The target is a DUF302 domain-containing protein from Pseudomonadota.

Target sequence: MRKIVRIRSPWLVLLACLPMLLPVSASHAEGMTIADTVYKLPLEEGVSTDDAVDSMLLRANALNFKLVARLPLSQELEAMGVPTKRIEIFQFCDARIAAQMIAENLDFSAYLPCRITLIEDQAGKPWLVTLDLNKVIQMADLPPALMEMATKVRDTMNEIMAAGASGDL

Starting minibinder sequence: PRRITMDEFLDLVFDNFPDMDEDLARAFFRLAKAKGAKEATYDQFLDVYRRIGGNSEPLRMILKVLRARLV

Structure prediction before any mutation:
């Protein structure tokens, strides 16, 4: 079982071999979990999932991010006979930024186009879920040109996420 | 003021702009109309456009044909 490492301390929680090398009983560092790589926002009270979608689409368009795919995963599961709550993936792209990033490093093709998942949890609470681009930027040693582009993508995605979660224009 | 339904709106939009993003067009109509209403006015579309900052070429294109139809 992997733990989420969310501590207020700057220290890693676990490194299995390191406690044996130190005289102090240090907390063990945990490996990176899936939760460490995501950014989530709950929809605000009174915001329907359909309202969230509409607000995301208009805000993305206003920021010159095109909706390039809409993937209704929960519909696939229902077709297989699996009752499921809403799961829908939205892919947004500024094609010029994406092309420039991939030209600098093809590894970015695994991260682009950017995705927001609209999902209801087991209790029926609706969320927007995306890759934590702050974490990706911190982990990457980006040259200045890529840093500028990644920052713009992050800020744009955060704005789309906020619009969806609030149902605002 | 004249009003337009979703179906009439989509017909107008795609008659003029066959490559328009349908999801965007539907979202524009739903955000423009009053909750529970089935129709929207030109001023309701214009209000949405202005509230998102008035910097969307697709929505501006739609507003031009809406003005001709509804105003």
């Amino acid at each position: 079982m992997r733990k989420i490492v969310r501590i207020r301390s700057p220290w890693l929680v676990l490194l299995a071999c390191l406690p044996m090398l130190l005289p102090v009983s240090a907390s063990h560092a945990e490996g990176m979990t899936i939760a460490d790589t995501v950014y989530k926002l709950p929809l605000e009270e009174g915001v329907s999932t359909d309202d969230a979608v509409d607000s995301m689409l208009l805000r993305a368009n206003a920021l010159n991010f095109k909706l390039v795919a809409r993937l209704p995963l929960s519909q696939e599961l229902e077709a297989m006979g699996v009752p499921t709550k809403r799961i829908e993936i939205f892919q947004f792209c500024d094609a010029r930024i994406a092309a420039q990033m991939i030209a600098e490093n093809l590894d970015f093709s695994a991260y682009l186009p950017c995705r927001i998942t609209l999902i209801e949890d087991q209790a029926g609470k609706p969320w927007l879920v995306t890759l934590d681009l702050n974490k990706v930027i911190q982990m990457a040693d980006l040259p200045p040109a890529l840093m500028e582009m990644a920052t713009k993508v992050r800020d744009t995605m955060n704005e789309i996420m906020a619009a969806g979660a609030s149902g605002d224009l | 003021p004249r009003r337009i339904t979703m179906d009439e709106f989509l017909d107008l939009v795609f008659d003029n702009f066959p490559d328009m993003d349908e999801d965007l067009a539907r979202a524009f109509f739903r955000l423009a109309k009053a909750k529970g209403a089935k129709e929207a006015t030109y001023d309701q579309f214009l209000d949405v456009y202005r509230r998102i900052g008035g910097n969307s070429e697709p929505l501006r294109m739609i507003l031009k044909v809406l003005r001709a139809r509804l105003v």

All structures and binding outcomes described here were computed, and none was measured in an experiment.

The first design combined F28L, K35L and I52V. In the starting binder, F28 on helix 2 rested against target L58, the loop residue K35 had no lasting partner, and I52 on helix 3 lay against target L58, A62 and L169. Predicted binding was greatly reduced. V52 kept those neighbors and gained a backbone hydrogen bond to target R59, but L28 only grazed target L58. Thinner hydrophobic cover over that leucine was a plausible cause, though the mutations were not separated.

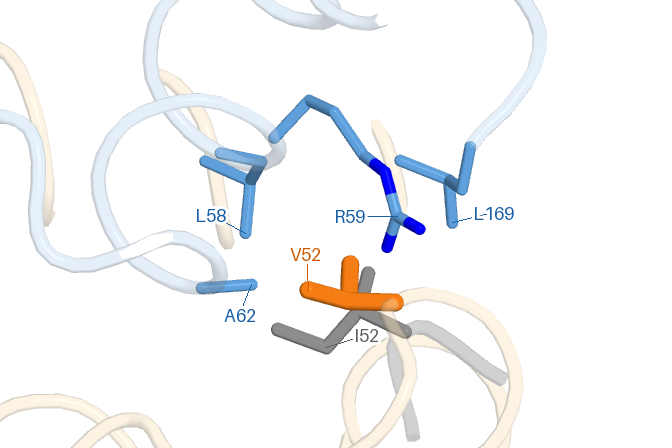
I52V beside target L58, R59, A62 and L169, with the old side chain in gray, the new one in orange and target residues in blue. Throughout, dashed lines are the polar contacts of just the one model drawn; a bond that most other predictions lack is treated as absent in the text.

Again from the starting sequence, I52L changed only the isoleucine that met target L58, A62 and L169. It was predicted to be neutral and was not kept. Leucine held the same partners and added packing and a backbone hydrogen bond with target R59, so the site seemed to accept either branching pattern at this size.

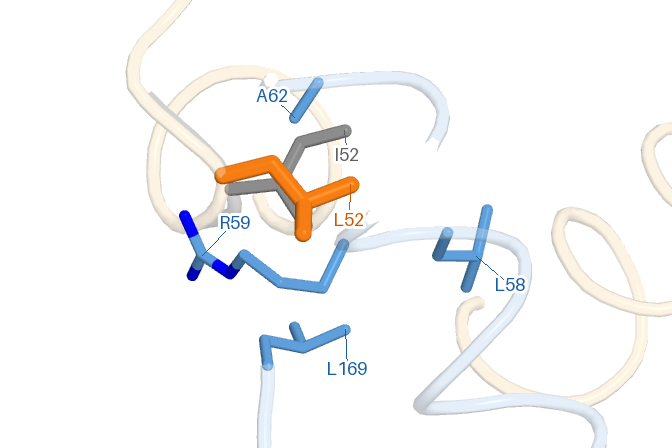
I52L with target L58, R59, A62 and L169.

L24Q replaced a helix 2 leucine that touched target L58 and N61. Predicted affinity increased, and this became the working design. The glutamine hydrogen-bonded to the backbone of target L57, F65 and L67 and lay against L57, N61, K66 and L67. Its amide probably helped by satisfying main-chain groups, which a leucine side chain cannot do.

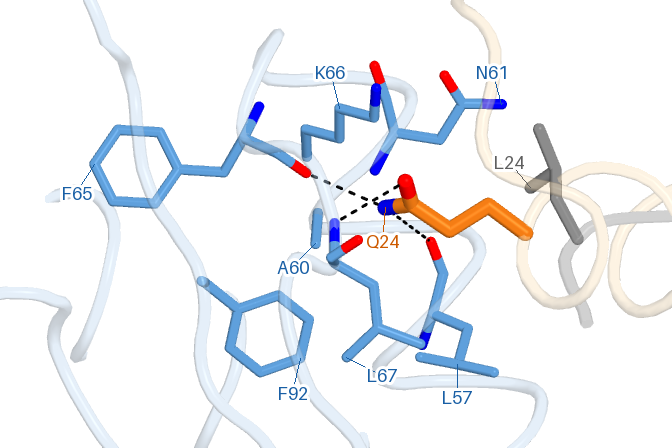
L24Q among target L57, N61, F65, K66 and L67.

D21A, A27E and R51G came next. The binder's loop residue D21 had touched target K66 and L67, A27 on helix 2 sat against target D54 and L57, and R51 on helix 3 leaned on target L169. The calculation strongly disfavored the combination and gave no reliable placement for the binder. A glutamate beside target D54 could have brought both crowding and repulsion, and glycine could have weakened helix 3.

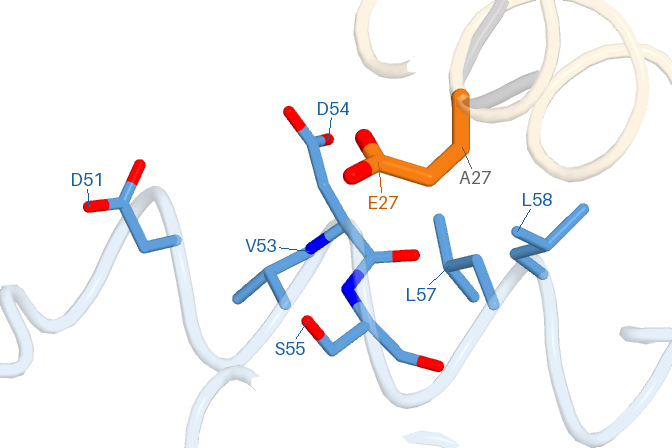
A27E, laid onto the earlier design's pose, near target V53, D54, S55, L57 and L58.

Another design carried F28M, L31F, R51M and P58Y. Binder F28 and L31 had shared target L58, with L31 also reaching target D54 and L169; R51 met target L169, and P58 on helix 4 met target N64. By the model, this variant was far less likely to bind. No trustworthy complex emerged, so contacts could not explain the loss, though a rigid ring at position 31 may have been hard to accommodate.

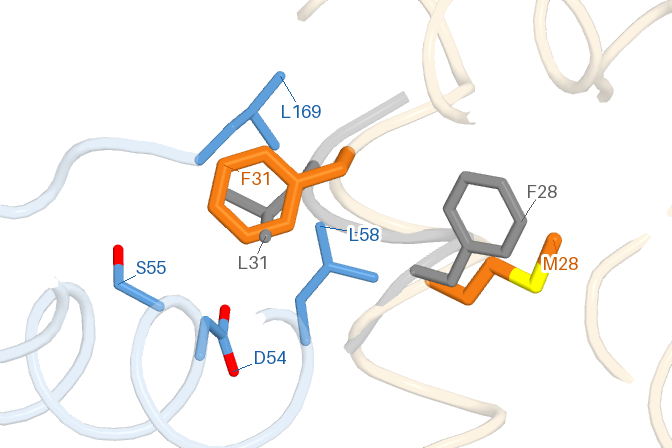
L31F and F28M with target D54, S55, L58 and L169.

D21F, L31V, P58I and L59V were then made together. Binder D21 had adjoined target K66 and L67, and L31 target D54, L58 and L169, while on helix 4 P58 touched target N64 and L59 covered target L58 and A62. Predicted affinity decreased sharply. F21 spread over target L67, V68 and A69, but V31 lost target D54, V59 moved to target N61, and Q24 gave up its hydrogen bond to target F65. The shorter valines may have loosened the central packing.

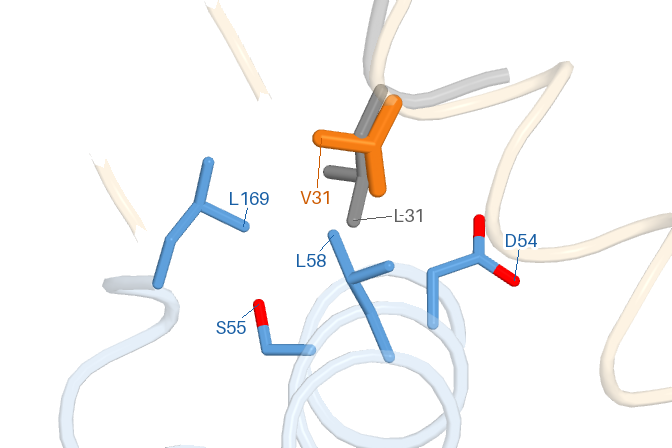
L31V near target D54, S55, L58 and L169.

D21T, P58D and I62L altered the rim, where binder D21 touched target K66 and L67, P58 touched target N64, and I62 on helix 4 brushed target N61. Predicted binding was improved, and all three joined Q24 in the working design. The new residues themselves touched less: T21 kept target K66, D58 skimmed target N64, and L62 had no regular partner. Elsewhere, binder R51 gained a salt bridge to target D168 and I52 a backbone hydrogen bond to target R59, although Q24 lost its hydrogen bond to target L67. The benefit may have come from a small reseating of the binder.

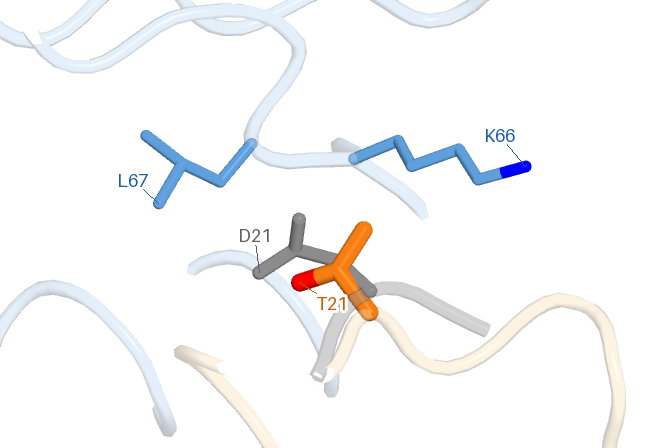
D21T beside target K66 and L67.

The next design introduced D19L, F28Y, V48L and L59I. Binder D19, in a loop, had only brushed target K66, as V48 on helix 3 had target L58 and L169; F28 and L59 both pressed on target L58, and L59 on target A62 too. The set was predicted to be strongly deleterious, and the binding mode was left uncertain. Reshaping three side chains around target L58 might have spoiled the fit.

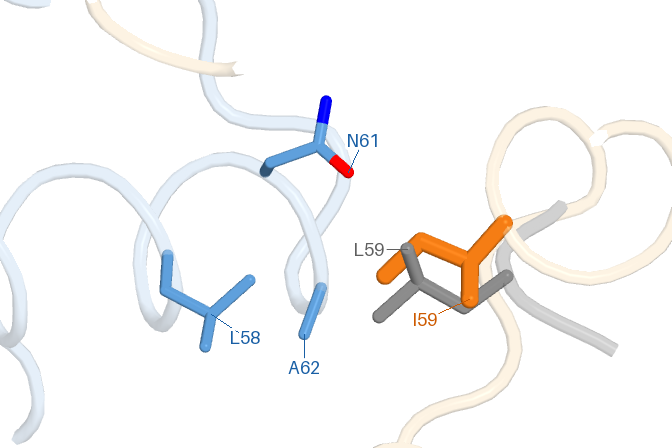
L59I with target L58, N61 and A62.

D19Q, T21L, R51H and D58N changed four polar binder residues. D19 and D58 had lightly touched target K66 and N64 respectively, T21 rested on target K66, and R51 paired with target D168 while lying along L169. Predicted binding was much reduced. H51 kept both partners, but with a hydrogen bond in place of the salt bridge. L21 shifted to target L67, and Q24 lost its hold on target F65 and L67. Either the missing charge pair or the disturbed glutamine could have contributed.

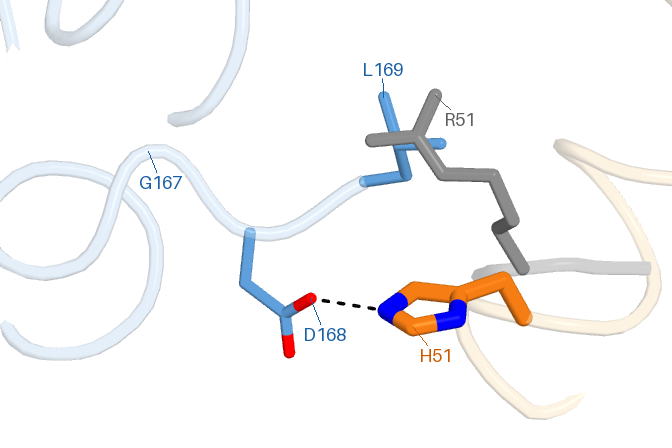
R51H next to target G167, D168 and L169.

T21M, V48W and L59F enlarged binder T21, which touched target K66; V48, at the fringe of target L58 and L169; and L59, which lay on target L58 and A62. The model rated this design much less likely to bind and could not place it convincingly. Two added aromatic rings may have overfilled the space around target L58 or strained the binder's own core.

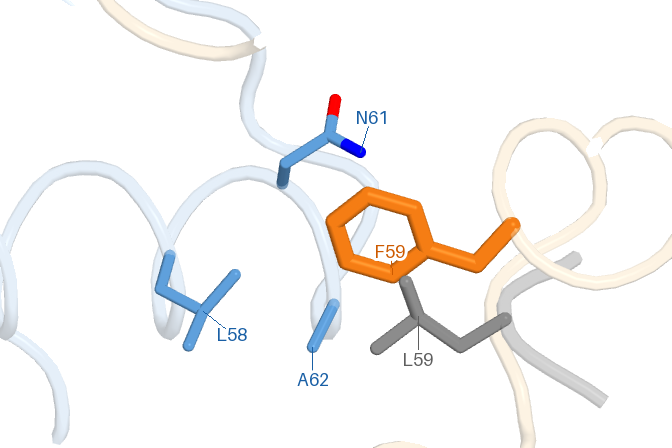
L59F near target L58, N61 and A62.

N55L, made alone, replaced a binder loop asparagine that had no consistent contact with the target. Predicted affinity decreased. The leucine found no partner either, so the contacts offered no explanation.

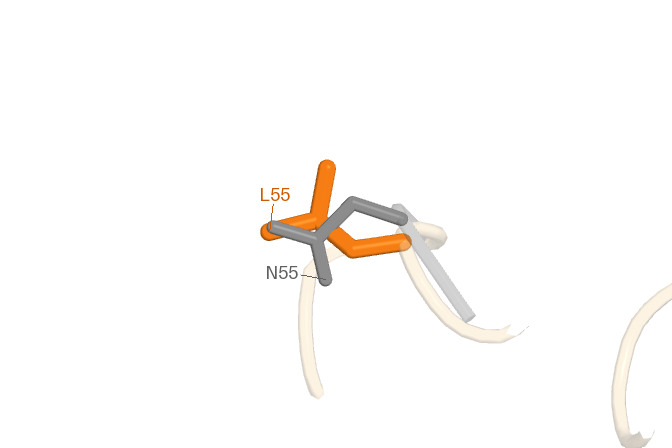
N55L, with no target residue near enough to draw.

R51V removed the helix 3 arginine that formed a salt bridge with target D168 and lay along L169. This mutation was heavily disfavored by the calculation. Valine still touched target L169, as binder V48 now did, but the salt bridge was gone. Hydrophobic contact apparently could not substitute for a positive charge reaching this acidic end of the target.

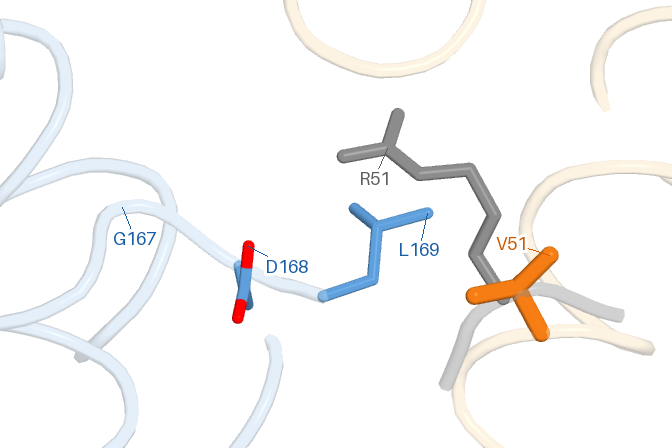
R51V with target G167, D168 and L169.

Q24L, L31T, I52L and N55L were combined next. Binder Q24 had bonded to the backbone of target L57 and F65, L31 touched target D54 and L58, I52 sat among target L58, R59, A62 and L169, and N55 had no stable partner. The calculation favored the set, which became the working design. L24 returned to target L58 and N61, T31 met target L58 and L169, and L52 kept its neighbors except target A62, which L55 now covered. Binder S56 and D58 both gained hydrogen bonds to target N61. Earlier, I52L alone had been neutral, N55L deleterious, and glutamine preferred at position 24, so the effects probably depended on one another. T31, never tried alone, may also have let the helices settle differently.

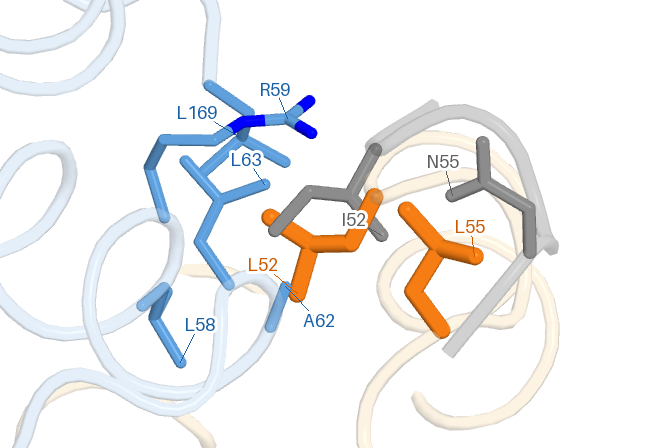
I52L and N55L with target L58, R59, A62, L63 and L169.

D43E lengthened an acidic residue on binder helix 3 that made no sustained contact with the target. Predicted binding was essentially unchanged, and the mutation was not carried forward. The glutamate also stayed out of the interface, consistent with a conservative change mattering little there.

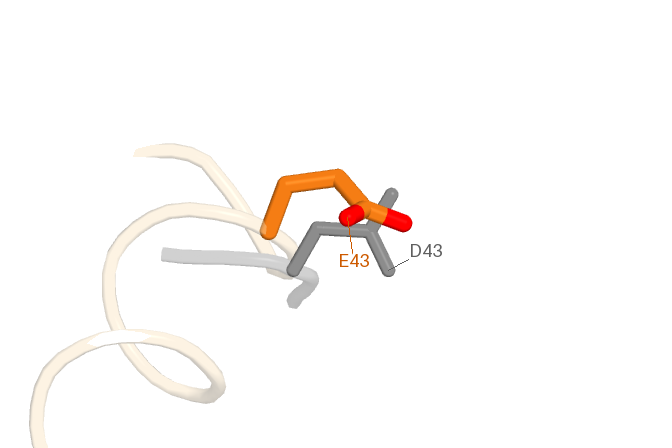
D43E, with no target residue within drawing range.

R30K exchanged the helix 2 arginine that paired with target D54 for another basic residue. The change was predicted to be deleterious. Lysine kept the salt bridge, but binder L55 and S56 slipped off target A62. Charge alone seemed insufficient, perhaps because arginine's reach and broad guanidinium group held the binder at a better angle.

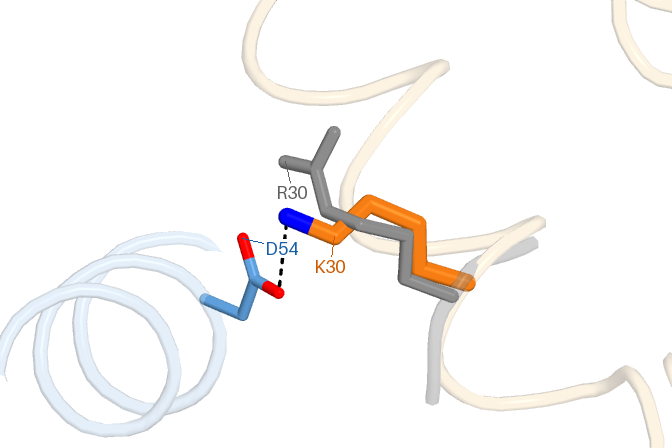
R30K opposite target D54.

R51V was tried again in the newer working design, where the arginine still engaged target D168 and L169. Predicted binding was reduced, though less severely than before. Valine retained only target L169, binder L52 lost its backbone hydrogen bond to target R59, and L55 and S56 left target A62. The salt bridge disappeared in both backgrounds, making its loss the likeliest common cause.

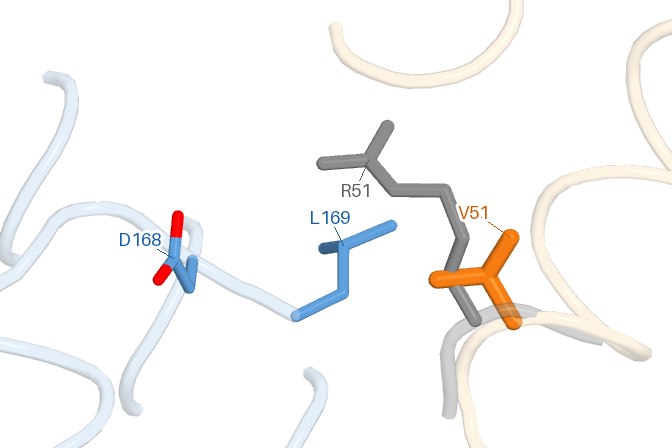
R51V beside target D168 and L169.

A27I put a branched side chain where the helix 2 alanine sat against target D54, L57 and L58. A large decrease in predicted affinity followed. Isoleucine touched the same residues, but binder L24 lost target L58 and L52 lost target R59, while L55 and E57 made backbone hydrogen bonds to target N64. The added bulk probably tilted the binder out of its seat.

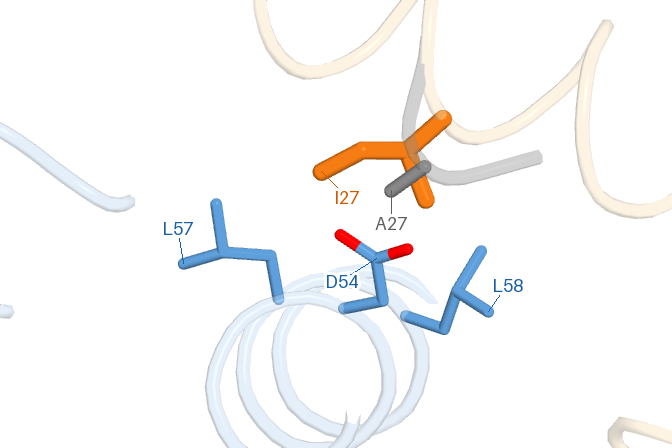
A27I against target D54, L57 and L58.

T31S, Q44E, L55E and S56D made the binder more acidic. T31 had touched target L58 and L169, Q44 on helix 3 had no steady partner, and the loop residues L55 and S56 lay on target A62, with S56 also hydrogen-bonded to target N61. The combination was predicted to be neutral, leaving the working design in place. S31 made only glancing contacts and E55 none that lasted, but D56 kept the serine's interactions and added a hydrogen bond to the backbone of target A62. Binder D58 also formed a salt bridge with target K66, so polar gains may have offset lost packing.

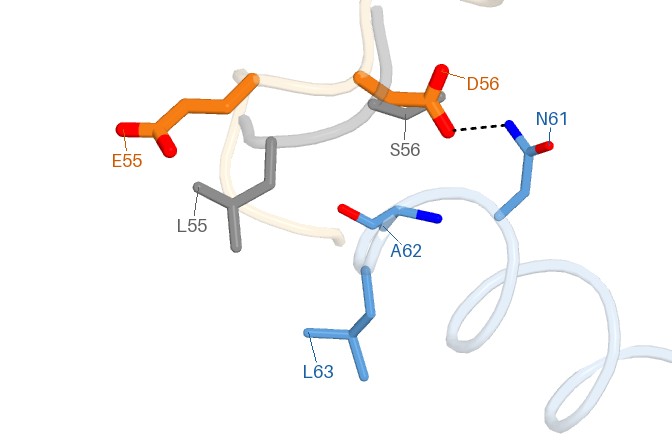
S56D and L55E near target N61, A62 and L63.

A27L placed leucine at the binder alanine facing target D54, L57 and L58. By the model, binding became far less likely. Leucine kept those neighbors but produced the same rearrangement as isoleucine, with binder L24 leaving target L58 and L52 leaving target R59. Since leucine suits helices well, size was a likelier problem than branching.

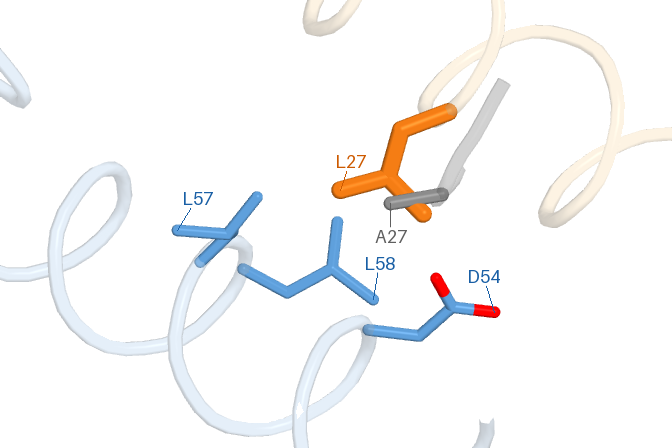
A27L with target D54, L57 and L58.

The best design overall was the one made by adding Q24L, L31T, I52L and N55L. It differed from the start by D21T, L31T, I52L, N55L, P58D and I62L, its predicted binding was greatly improved, and its interface was modelled with confidence.

Final sequence: PRRITMDEFLDLVFDNFPDMTEDLARAFFRTAKAKGAKEATYDQFLDVYRRLGGLSEDLRMLLKVLRARLV

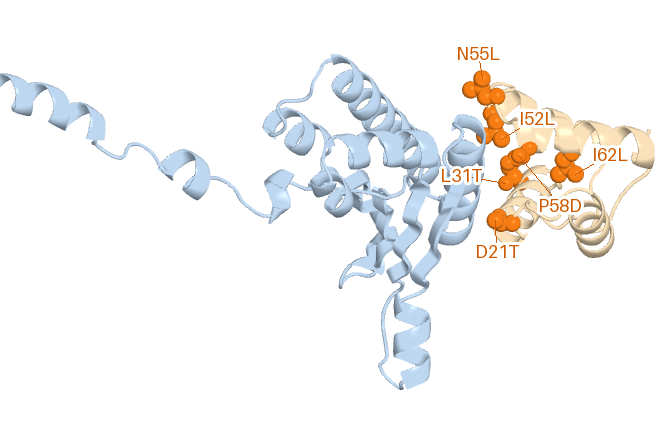
The whole final complex, with the target in pale blue, the binder in pale orange and side chains that differ from the start as orange spheres.

Taken together, the predictions favored a binder that surrounded target L58 and L169 with closely fitted, mostly hydrophobic side chains: L24, F28, T31 and leucine or isoleucine at 52. Glutamine also served at 24 in an earlier background, where it bonded to the target backbone. Binder position 27 did best as alanine. Arginines flanked this patch, R30 pairing with target D54 and R51 with target D168. Along the edge, small polar residues at binder positions 56 and 58 hydrogen-bonded to target N61, while L55 reached target A62 only in combination with other mutations.

The clearest things to avoid were bulk at binder position 27, loss of the arginine at 51, and even lysine at 30. Every design that replaced binder F28, V48 or L59 was also strongly disfavored, so the predictions supported keeping them, although each was changed only alongside other residues.